# Nanobody design against CheX

The target was chemotaxis protein CheX from *Cereibacter changlensis*.

Target sequence: MTGANILSLPLRLDHEGTRIVQEALRGLRGKALRVDAGKTTFLGALGLQVLLAAAEQWRSEGQGFAVTPCSPAFADDLLRLGAELSDLNEDQP

Starting nanobody, numbered sequentially: QVQLQESGGGLVQAGGSLRLSCAASRSISNFFLINWYRQPPGMQRELVATIAAGGGTNYADSVKGRFTISRDRARNTVYLQMNSLKPEDTGVYYCNAEDLSPFRPPPEQYWGQGTQVTVSS

Predicted starting complex, target first:
């Protein structure tokens, strides 16, 4: 039992994986969200774009949003795409 | 180590109000979520209300419209205002804080010791 929804990302955030995640995100609004990327082995550019937009949307609603844990492959793909985990897990002042 | 201390519980007549406080030993701005749970007699602990770092709140259906979670960041305190209390609200109320762990699930959780709320009919 937890105060946040949990979304486990698919193994690959390619076109198909991204579509699945985008649809799932619609059903998870209204409550804090923890996104589990611990077993994700590939993050594509569209997948990153969807996650960044979700982080902004949850933040604008005053809800918590965090991607944790992250697999090494997910972290590597973030760097490849010119991003950092802090872009997703913005500011905890 | 983070310490959470609940206060404000007591005995109250049905229809009455109570305000619970949860004082934290560390800045509440650093927690991902702060929650109120309750454990009714002979039952499992259940989530009552949540406040996220950004101020968004959520409530169990059974308390919506009657309970309000809020916070005072300067005093490192989270409140649960409980109005229109019913006998079924009786239980031990616990404050819980979830702290992010960027590399390990689940998030770290800290629990207070609880405060008793008894609503008589």

All structures and changes in binding described here were predicted, not measured.

## 1. Position 100

The binder bearing valine in place of Leu100 was predicted to engage the target much less tightly than the starting design. This CDR3 leucine had only grazed the target's Ala66 and Gln92, yet the shorter, branched valine left no reliable pose. Such light contacts did not explain the loss.

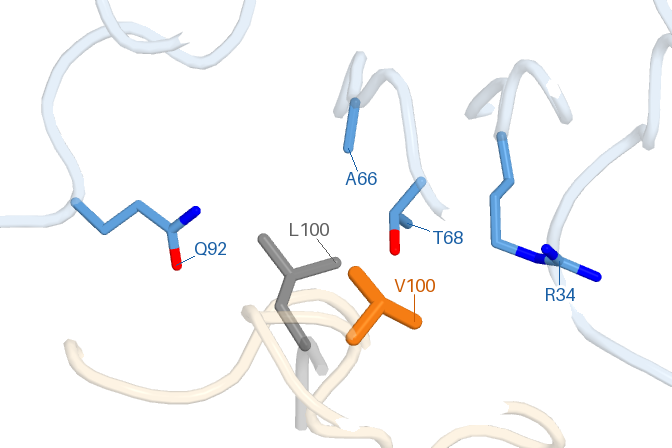
Valine (orange) in place of Leu100 (gray), overlaid on the earlier pose near target Arg34, Ala66, Thr68 and Gln92 (blue). Here and below, any dashes link polar atoms that lie close in one sampled model; the text counts only contacts that most of the models share.

## 2. Positions 56, 57 and 105

With valine in place of Gly56, isoleucine in place of Thr57 and threonine in place of Pro105, the candidate was predicted to bind much more weakly. In CDR2, Gly56 had formed a backbone hydrogen bond with target Gly62, and Thr57 had brushed target Gln63. In CDR3, Pro105 had rested against target Pro69. Branched side chains may have strained the CDR2 turn, but no single mutation could be blamed.

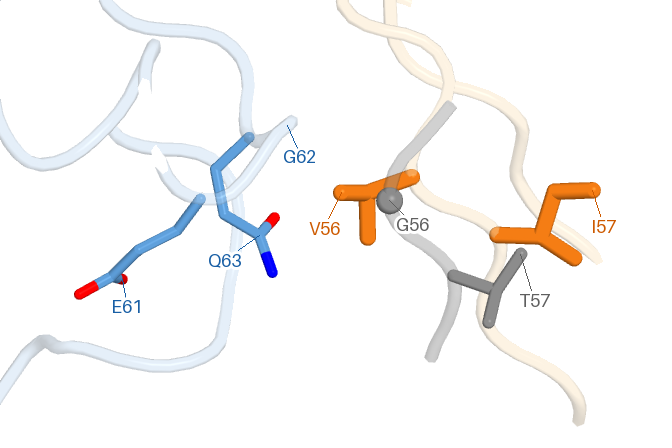
Valine and isoleucine in place of Gly56 and Thr57, near target Glu61, Gly62 and Gln63.

## 3. Position 33

Glycine in place of Leu33 made predicted binding much weaker. This CDR1 leucine had covered the target's Gly3, Ala4 and Ala32, and without it no convincing complex formed. Those residues offer little bulk themselves, so the binder probably had to supply the nonpolar side chain that filled the space.

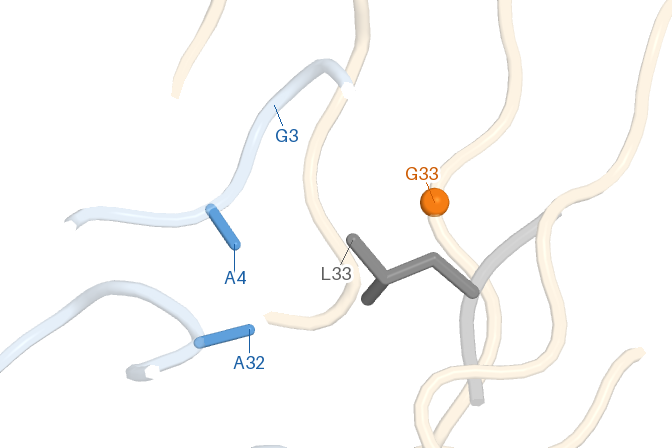
Glycine in place of Leu33, near target Gly3, Ala4 and Ala32.

## 4. Positions 53, 104 and 108

The candidate with serine in place of Ala53, leucine in place of Arg104 and tyrosine in place of Glu108 was predicted to engage the target more tightly than the starting design. Serine added a hydroxyl to CDR2 and a hydrogen bond to target Glu90, where alanine had made no lasting contact. In CDR3, leucine skimmed target Pro69 as arginine had, and position 108 still had no stable contact. Although the new bond was the visible gain, credit could not be divided. All three mutations were carried forward.

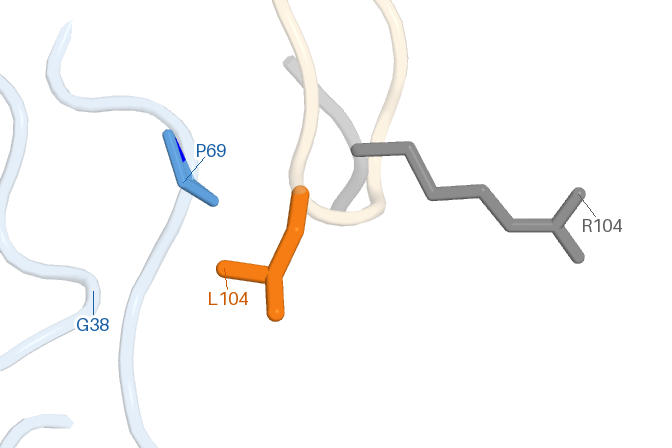
Leucine in place of Arg104, near target Gly38 and Pro69.

## 5. Position 32

With tyrosine in place of Phe32, the binder was expected to bind much more weakly. The CDR1 phenylalanine had lain against target Ala32, Gly64, Phe65 and Ala66. Adding just a hydroxyl left the model unable to place the binder, suggesting that this snug, largely nonpolar patch had neither room nor a partner for it.

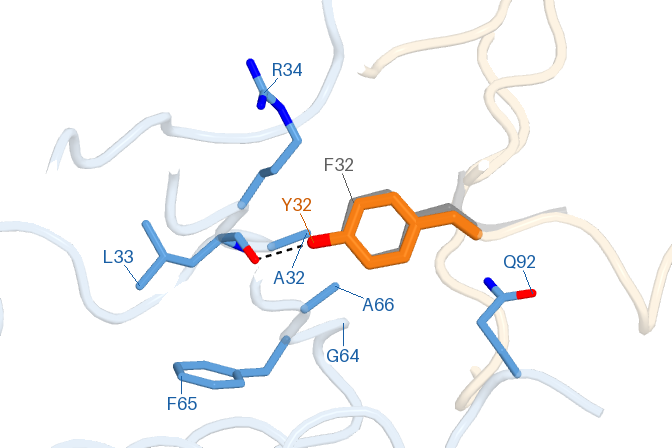
Tyrosine in place of Phe32, with target residues including Ala32, Gly64, Phe65 and Ala66.

## 6. Positions 32, 58 and 101

Valine in place of Phe32, arginine in place of Asn58 and leucine in place of Ser101 together made computed binding much weaker. Valine lacked the ring's broad surface. In CDR2, Asn58 had hydrogen-bonded to the backbone of target Gly30 and leaned on target Lys31, whose charge might repel arginine. The backbone of CDR3 Ser101 had bonded to target Thr68. With no dependable pose, these effects could not be separated.

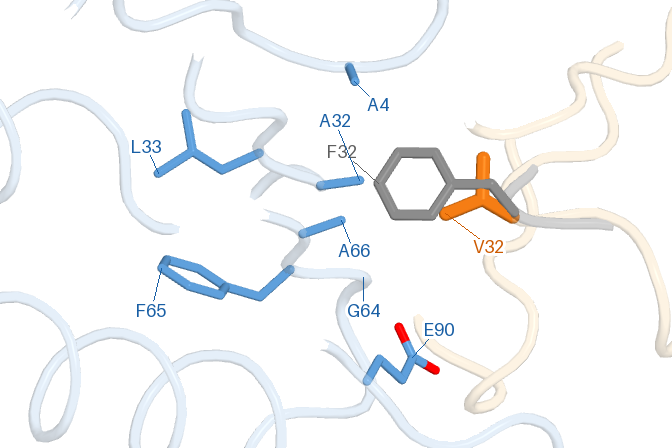
Valine in place of Phe32, overlaid on the earlier pose near target Ala32, Gly64, Phe65 and Ala66.

## 7. Position 104

The binder bearing arginine in place of Leu104 was modelled as engaging the target less tightly than the best design so far. This reversal lost the faint touch on target Pro69 and, elsewhere, the hydrogen bond from binder Glu98 to the backbone of target Gly3. Leucine therefore appeared to contribute, perhaps by influencing the shape of CDR3.

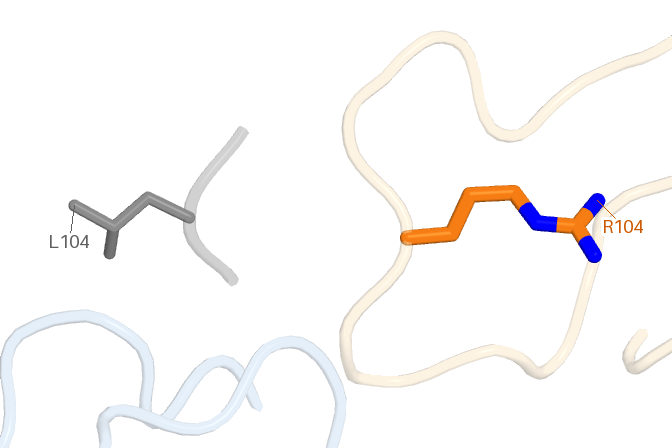
Arginine in place of Leu104, with the earlier binder overlaid on the new pose and no target residue close enough to draw.

## 8. Positions 33 and 35

With methionine in place of Leu33 and serine in place of Asn35, the candidate was predicted to bind much more weakly. Methionine kept CDR1 position 33 nonpolar, but its flexible, unbranched chain may have fitted target Gly3, Ala4 and Ala32 poorly. Asn35 had only just reached target Gly3. Either mutation could have cost the binder its pose.

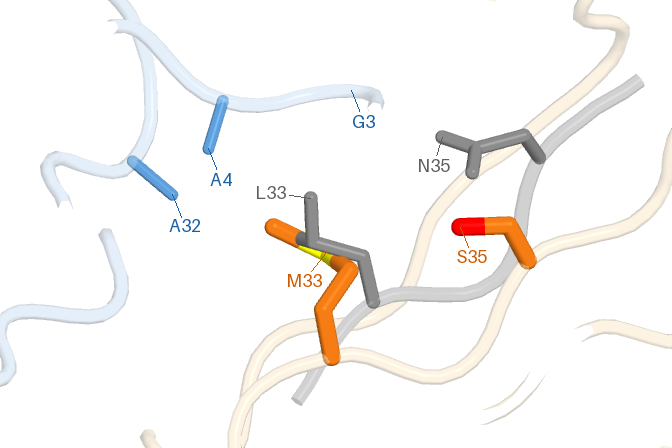
Methionine and serine in place of Leu33 and Asn35, near target Gly3, Ala4 and Ala32.

## 9. Positions 100 and 101

Valine in place of Leu100 and asparagine in place of Ser101 made predicted binding stronger. Leucine had by now settled against target Thr68, while valine contacted both Thr68 and Ala66. Asparagine kept the backbone hydrogen bond to Thr68.

Contacts at the target's N-terminus also shifted. Binder Tyr37 moved its hydrogen bond from the backbone of target Met1 to that of Thr2. Binder Arg45 came against Met1, and binder Gln109 bonded to the Met1 backbone. Valine alone had fared badly in the starting design, so its effect seemed to depend on Asn101, the mutations of candidate 4, or both. The pair was carried forward.

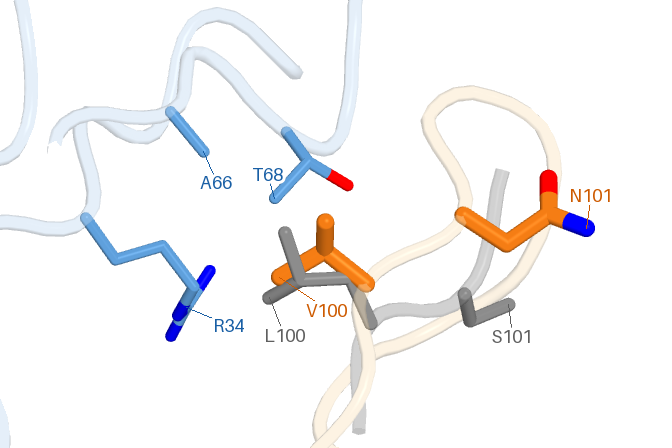
Valine and asparagine in place of Leu100 and Ser101, near target Arg34, Ala66 and Thr68.

## 10. Positions 33 and 57

The binder bearing threonine in place of Leu33 and tryptophan in place of Thr57 was predicted to engage the target far less tightly than the best design so far. Threonine offered less nonpolar surface to target Gly3, Ala4 and Ala32, while tryptophan added bulk where Thr57 had merely brushed target Gln63. The lack of a settled pose fitted a need for leucine at 33, although tryptophan may have contributed.

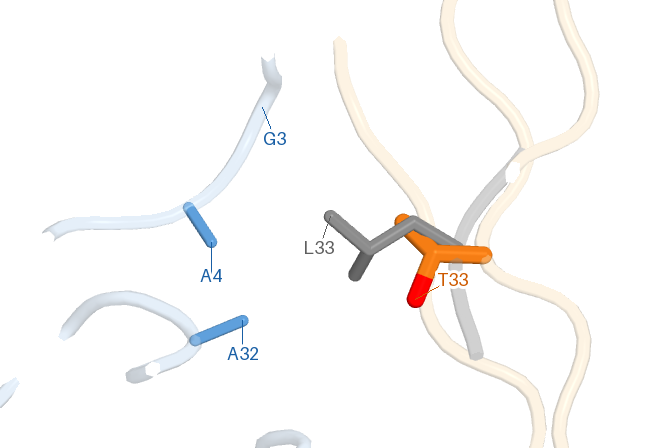
Threonine in place of Leu33, overlaid on the earlier pose near target Gly3, Ala4 and Ala32.

## 11. Positions 32, 55 and 104

With leucine in place of Phe32, threonine in place of Gly55 and phenylalanine in place of Leu104, the candidate was expected to bind much more weakly. Leucine could not reproduce the flat ring lying on target Gly64, Phe65 and Ala66. CDR2 Gly55 had shared a backbone hydrogen bond with target Gly62, whereas Leu104 had only grazed target Thr68. The first two mutations were likelier causes, but no reliable pose remained to tell.

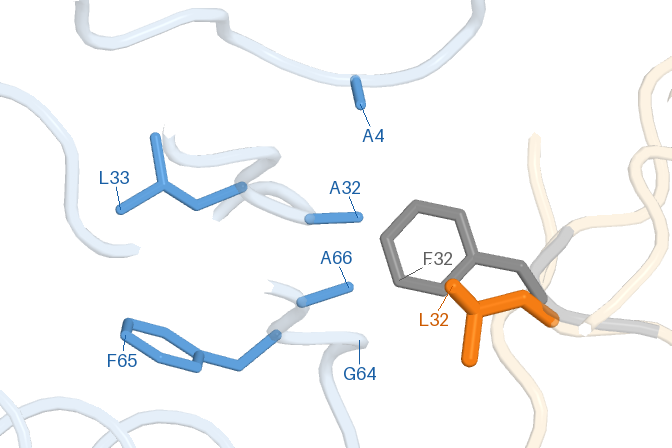
Leucine in place of Phe32, overlaid on the earlier pose near target residues including Gly64, Phe65 and Ala66.

## 12. Positions 101 and 109

Leucine in place of Asn101 and tyrosine in place of Gln109 made computed binding weaker. The bond from position 101 to target Thr68 survived, as a backbone interaction can. At CDR3 position 109, tyrosine lost glutamine's hydrogen bond to target Met1 and only skimmed Thr2. Binder Arg45 left Met1, and binder Tyr37 switched its bond back from Thr2 to Met1, pointing to a poorer hold on the N-terminus.

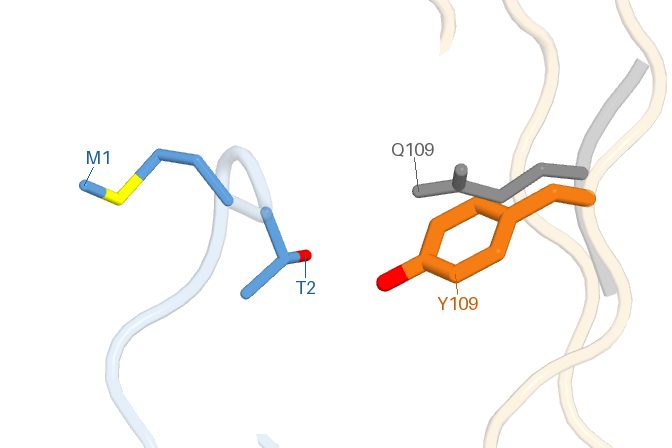
Tyrosine in place of Gln109, near target Met1 and Thr2.

## 13. Positions 58 and 100

The candidate with aspartate in place of Asn58 and leucine in place of Val100 was predicted to engage the target much less tightly than the best design so far. Aspartate lacks asparagine's hydrogen-bond donor, which probably served the backbone of target Gly30. Leucine also undid valine's fit against target Ala66 and Thr68. Earlier designs had docked with Leu100, making aspartate the likelier reason that this one found no clear pose.

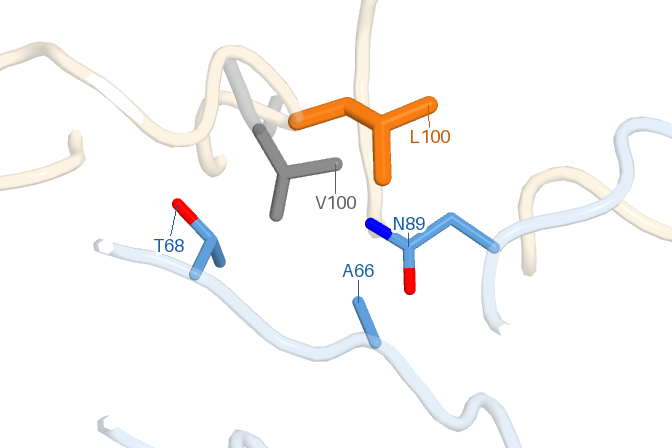
Leucine in place of Val100, near target Ala66, Thr68 and Asn89.

## 14. Position 98

With asparagine in place of Glu98, the binder was predicted to bind much more weakly and could not be placed reliably. This CDR3 glutamate had lain against target Thr2, hydrogen-bonding to it and to the backbone of Gly3. Shorter and uncharged, asparagine probably lacked the reach and acceptor strength to hold both.

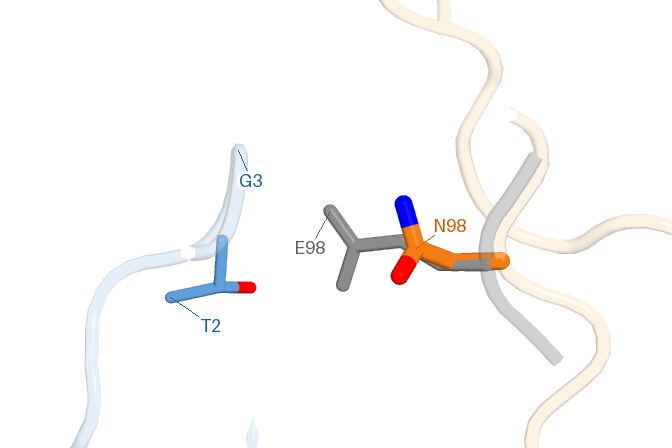
Asparagine in place of Glu98, overlaid on the earlier pose near target Thr2 and Gly3.

## 15. Position 56

Serine in place of Gly56 made modelled binding much weaker. Even this small side chain left no credible pose, echoing the candidate that contained valine here. The backbone hydrogen bond to target Gly62 may have required a conformation or closeness that only glycine allowed.

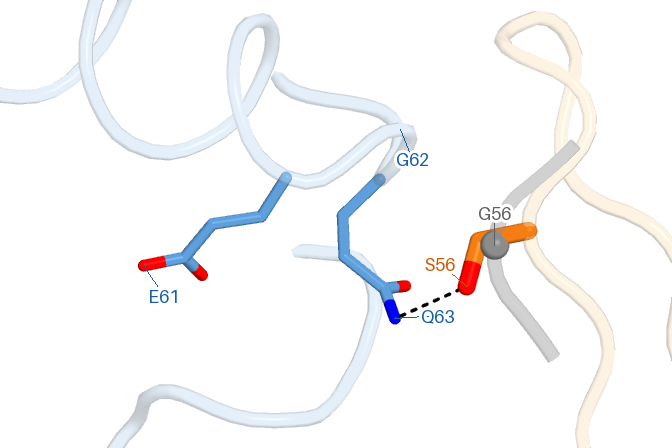
Serine in place of Gly56, near target Glu61, Gly62 and Gln63.

## 16. Positions 53, 58 and 101

The binder bearing glycine in place of Ser53, aspartate in place of Asn58 and serine in place of Asn101 was expected to engage the target far less tightly than the best design so far. Ser53 had by then only brushed target Gln92, and serine at 101 had previously supported the bond to target Thr68. Suspicion for the lost pose again fell on aspartate, which probably could not bond to target Gly30, though it was never tested alone.

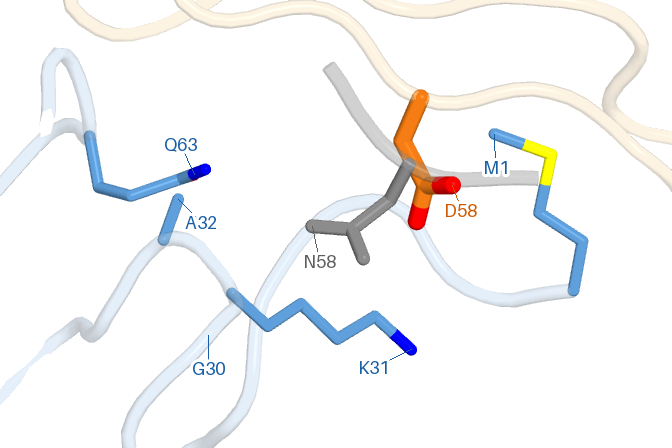
Aspartate in place of Asn58, with target residues including Gly30, Lys31 and Gln63.

## 17. Position 55

With serine in place of Gly55, the candidate was predicted to bind much more weakly. It still docked, but the backbone hydrogen bond to target Gly62 gave way to a glancing touch. Binder Tyr37 and Arg45 lost their hold on the target's N-terminus. New contacts from binder Phe32 to target Ala32 and binder Leu47 to target Met1 did not compensate. A side chain in this turn seemed to shift the whole binder.

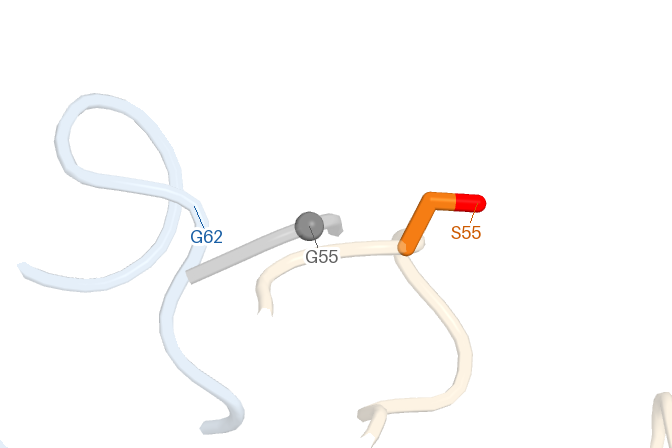
Serine in place of Gly55, near target Gly62.

## 18. Position 30

Serine in place of Asn30 made predicted binding stronger. Neither residue at this CDR1 position made lasting contact with the target, so contacts did not explain the gain. An indirect effect on the loop carrying Phe32 and Leu33 was possible. The mutation was carried forward.

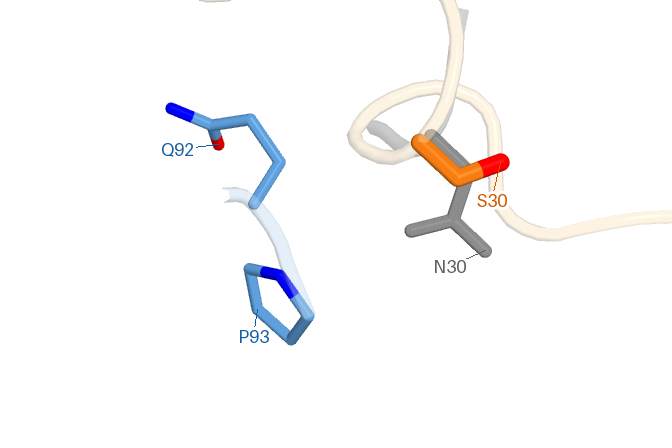
Serine in place of Asn30, near target Gln92 and Pro93.

## 19. Position 109

The binder bearing tyrosine in place of Gln109 was predicted to engage the target less tightly than the best design so far. Tyrosine only grazed target Met1 and Thr2, losing the hydrogen bond to the Met1 backbone. Binder Arg45 and Trp111 left Met1, and binder Tyr37 moved its bond from Thr2 to Met1, although binder Phe32 gained contact with target Ala32. This mutation alone was thus enough to disturb the N-terminal contacts, as seen in candidate 12.

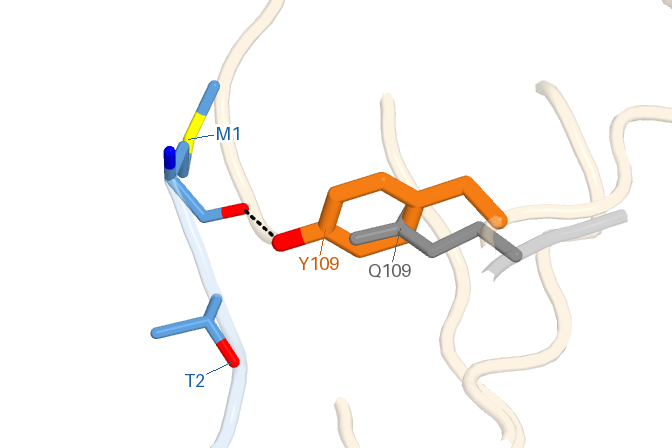
Tyrosine in place of Gln109, near target Met1 and Thr2.

## The final design and what CheX favored

Candidate 18 was the best overall, carrying Ser30, Ser53, Val100, Asn101, Leu104 and Tyr108. It was predicted to bind much more strongly than the starting design, with moderate confidence in the modelled interface.

Final sequence: QVQLQESGGGLVQAGGSLRLSCAASRSISSFFLINWYRQPPGMQRELVATIASGGGTNYADSVKGRFTISRDRARNTVYLQMNSLKPEDTGVYYCNAEDVNPFLPPPYQYWGQGTQVTVSS

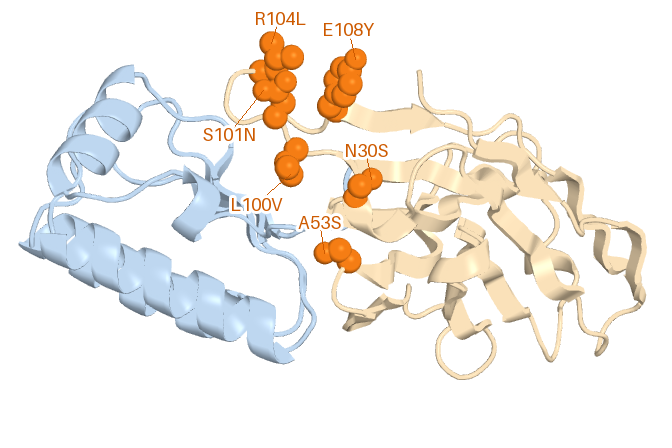
The final complex, with the target pale blue, the binder pale orange and side chains differing from the start as orange spheres.

The predictions favored closely fitting nonpolar side chains in CDR1: Phe32 on target Gly64, Phe65 and Ala66, and Leu33 on target Gly3, Ala4 and Ala32. In CDR2, they favored glycines at 55 and 56 for backbone bonding to target Gly62, and probably the amide of Asn58 for target Gly30.

The target's N-terminus was best held by the binder's Glu98 carboxylate and Gln109 amide, with framework Tyr37, Arg45 and Trp111 around target Met1. Further CDR3 contacts placed Val100 and Asn101 at target Thr68, Pro102 at target Cys70 and Leu85, and Pro106 at target Arg34 and Pro69. Val100 was favored only alongside other mutations, while Ser30 and Leu104 helped despite little or no direct contact.

The predictions argued against replacing Phe32 or Leu33, adding side chains at 55 or 56, putting asparagine at 98 or tyrosine at 109, and, less certainly, introducing a charge at 58.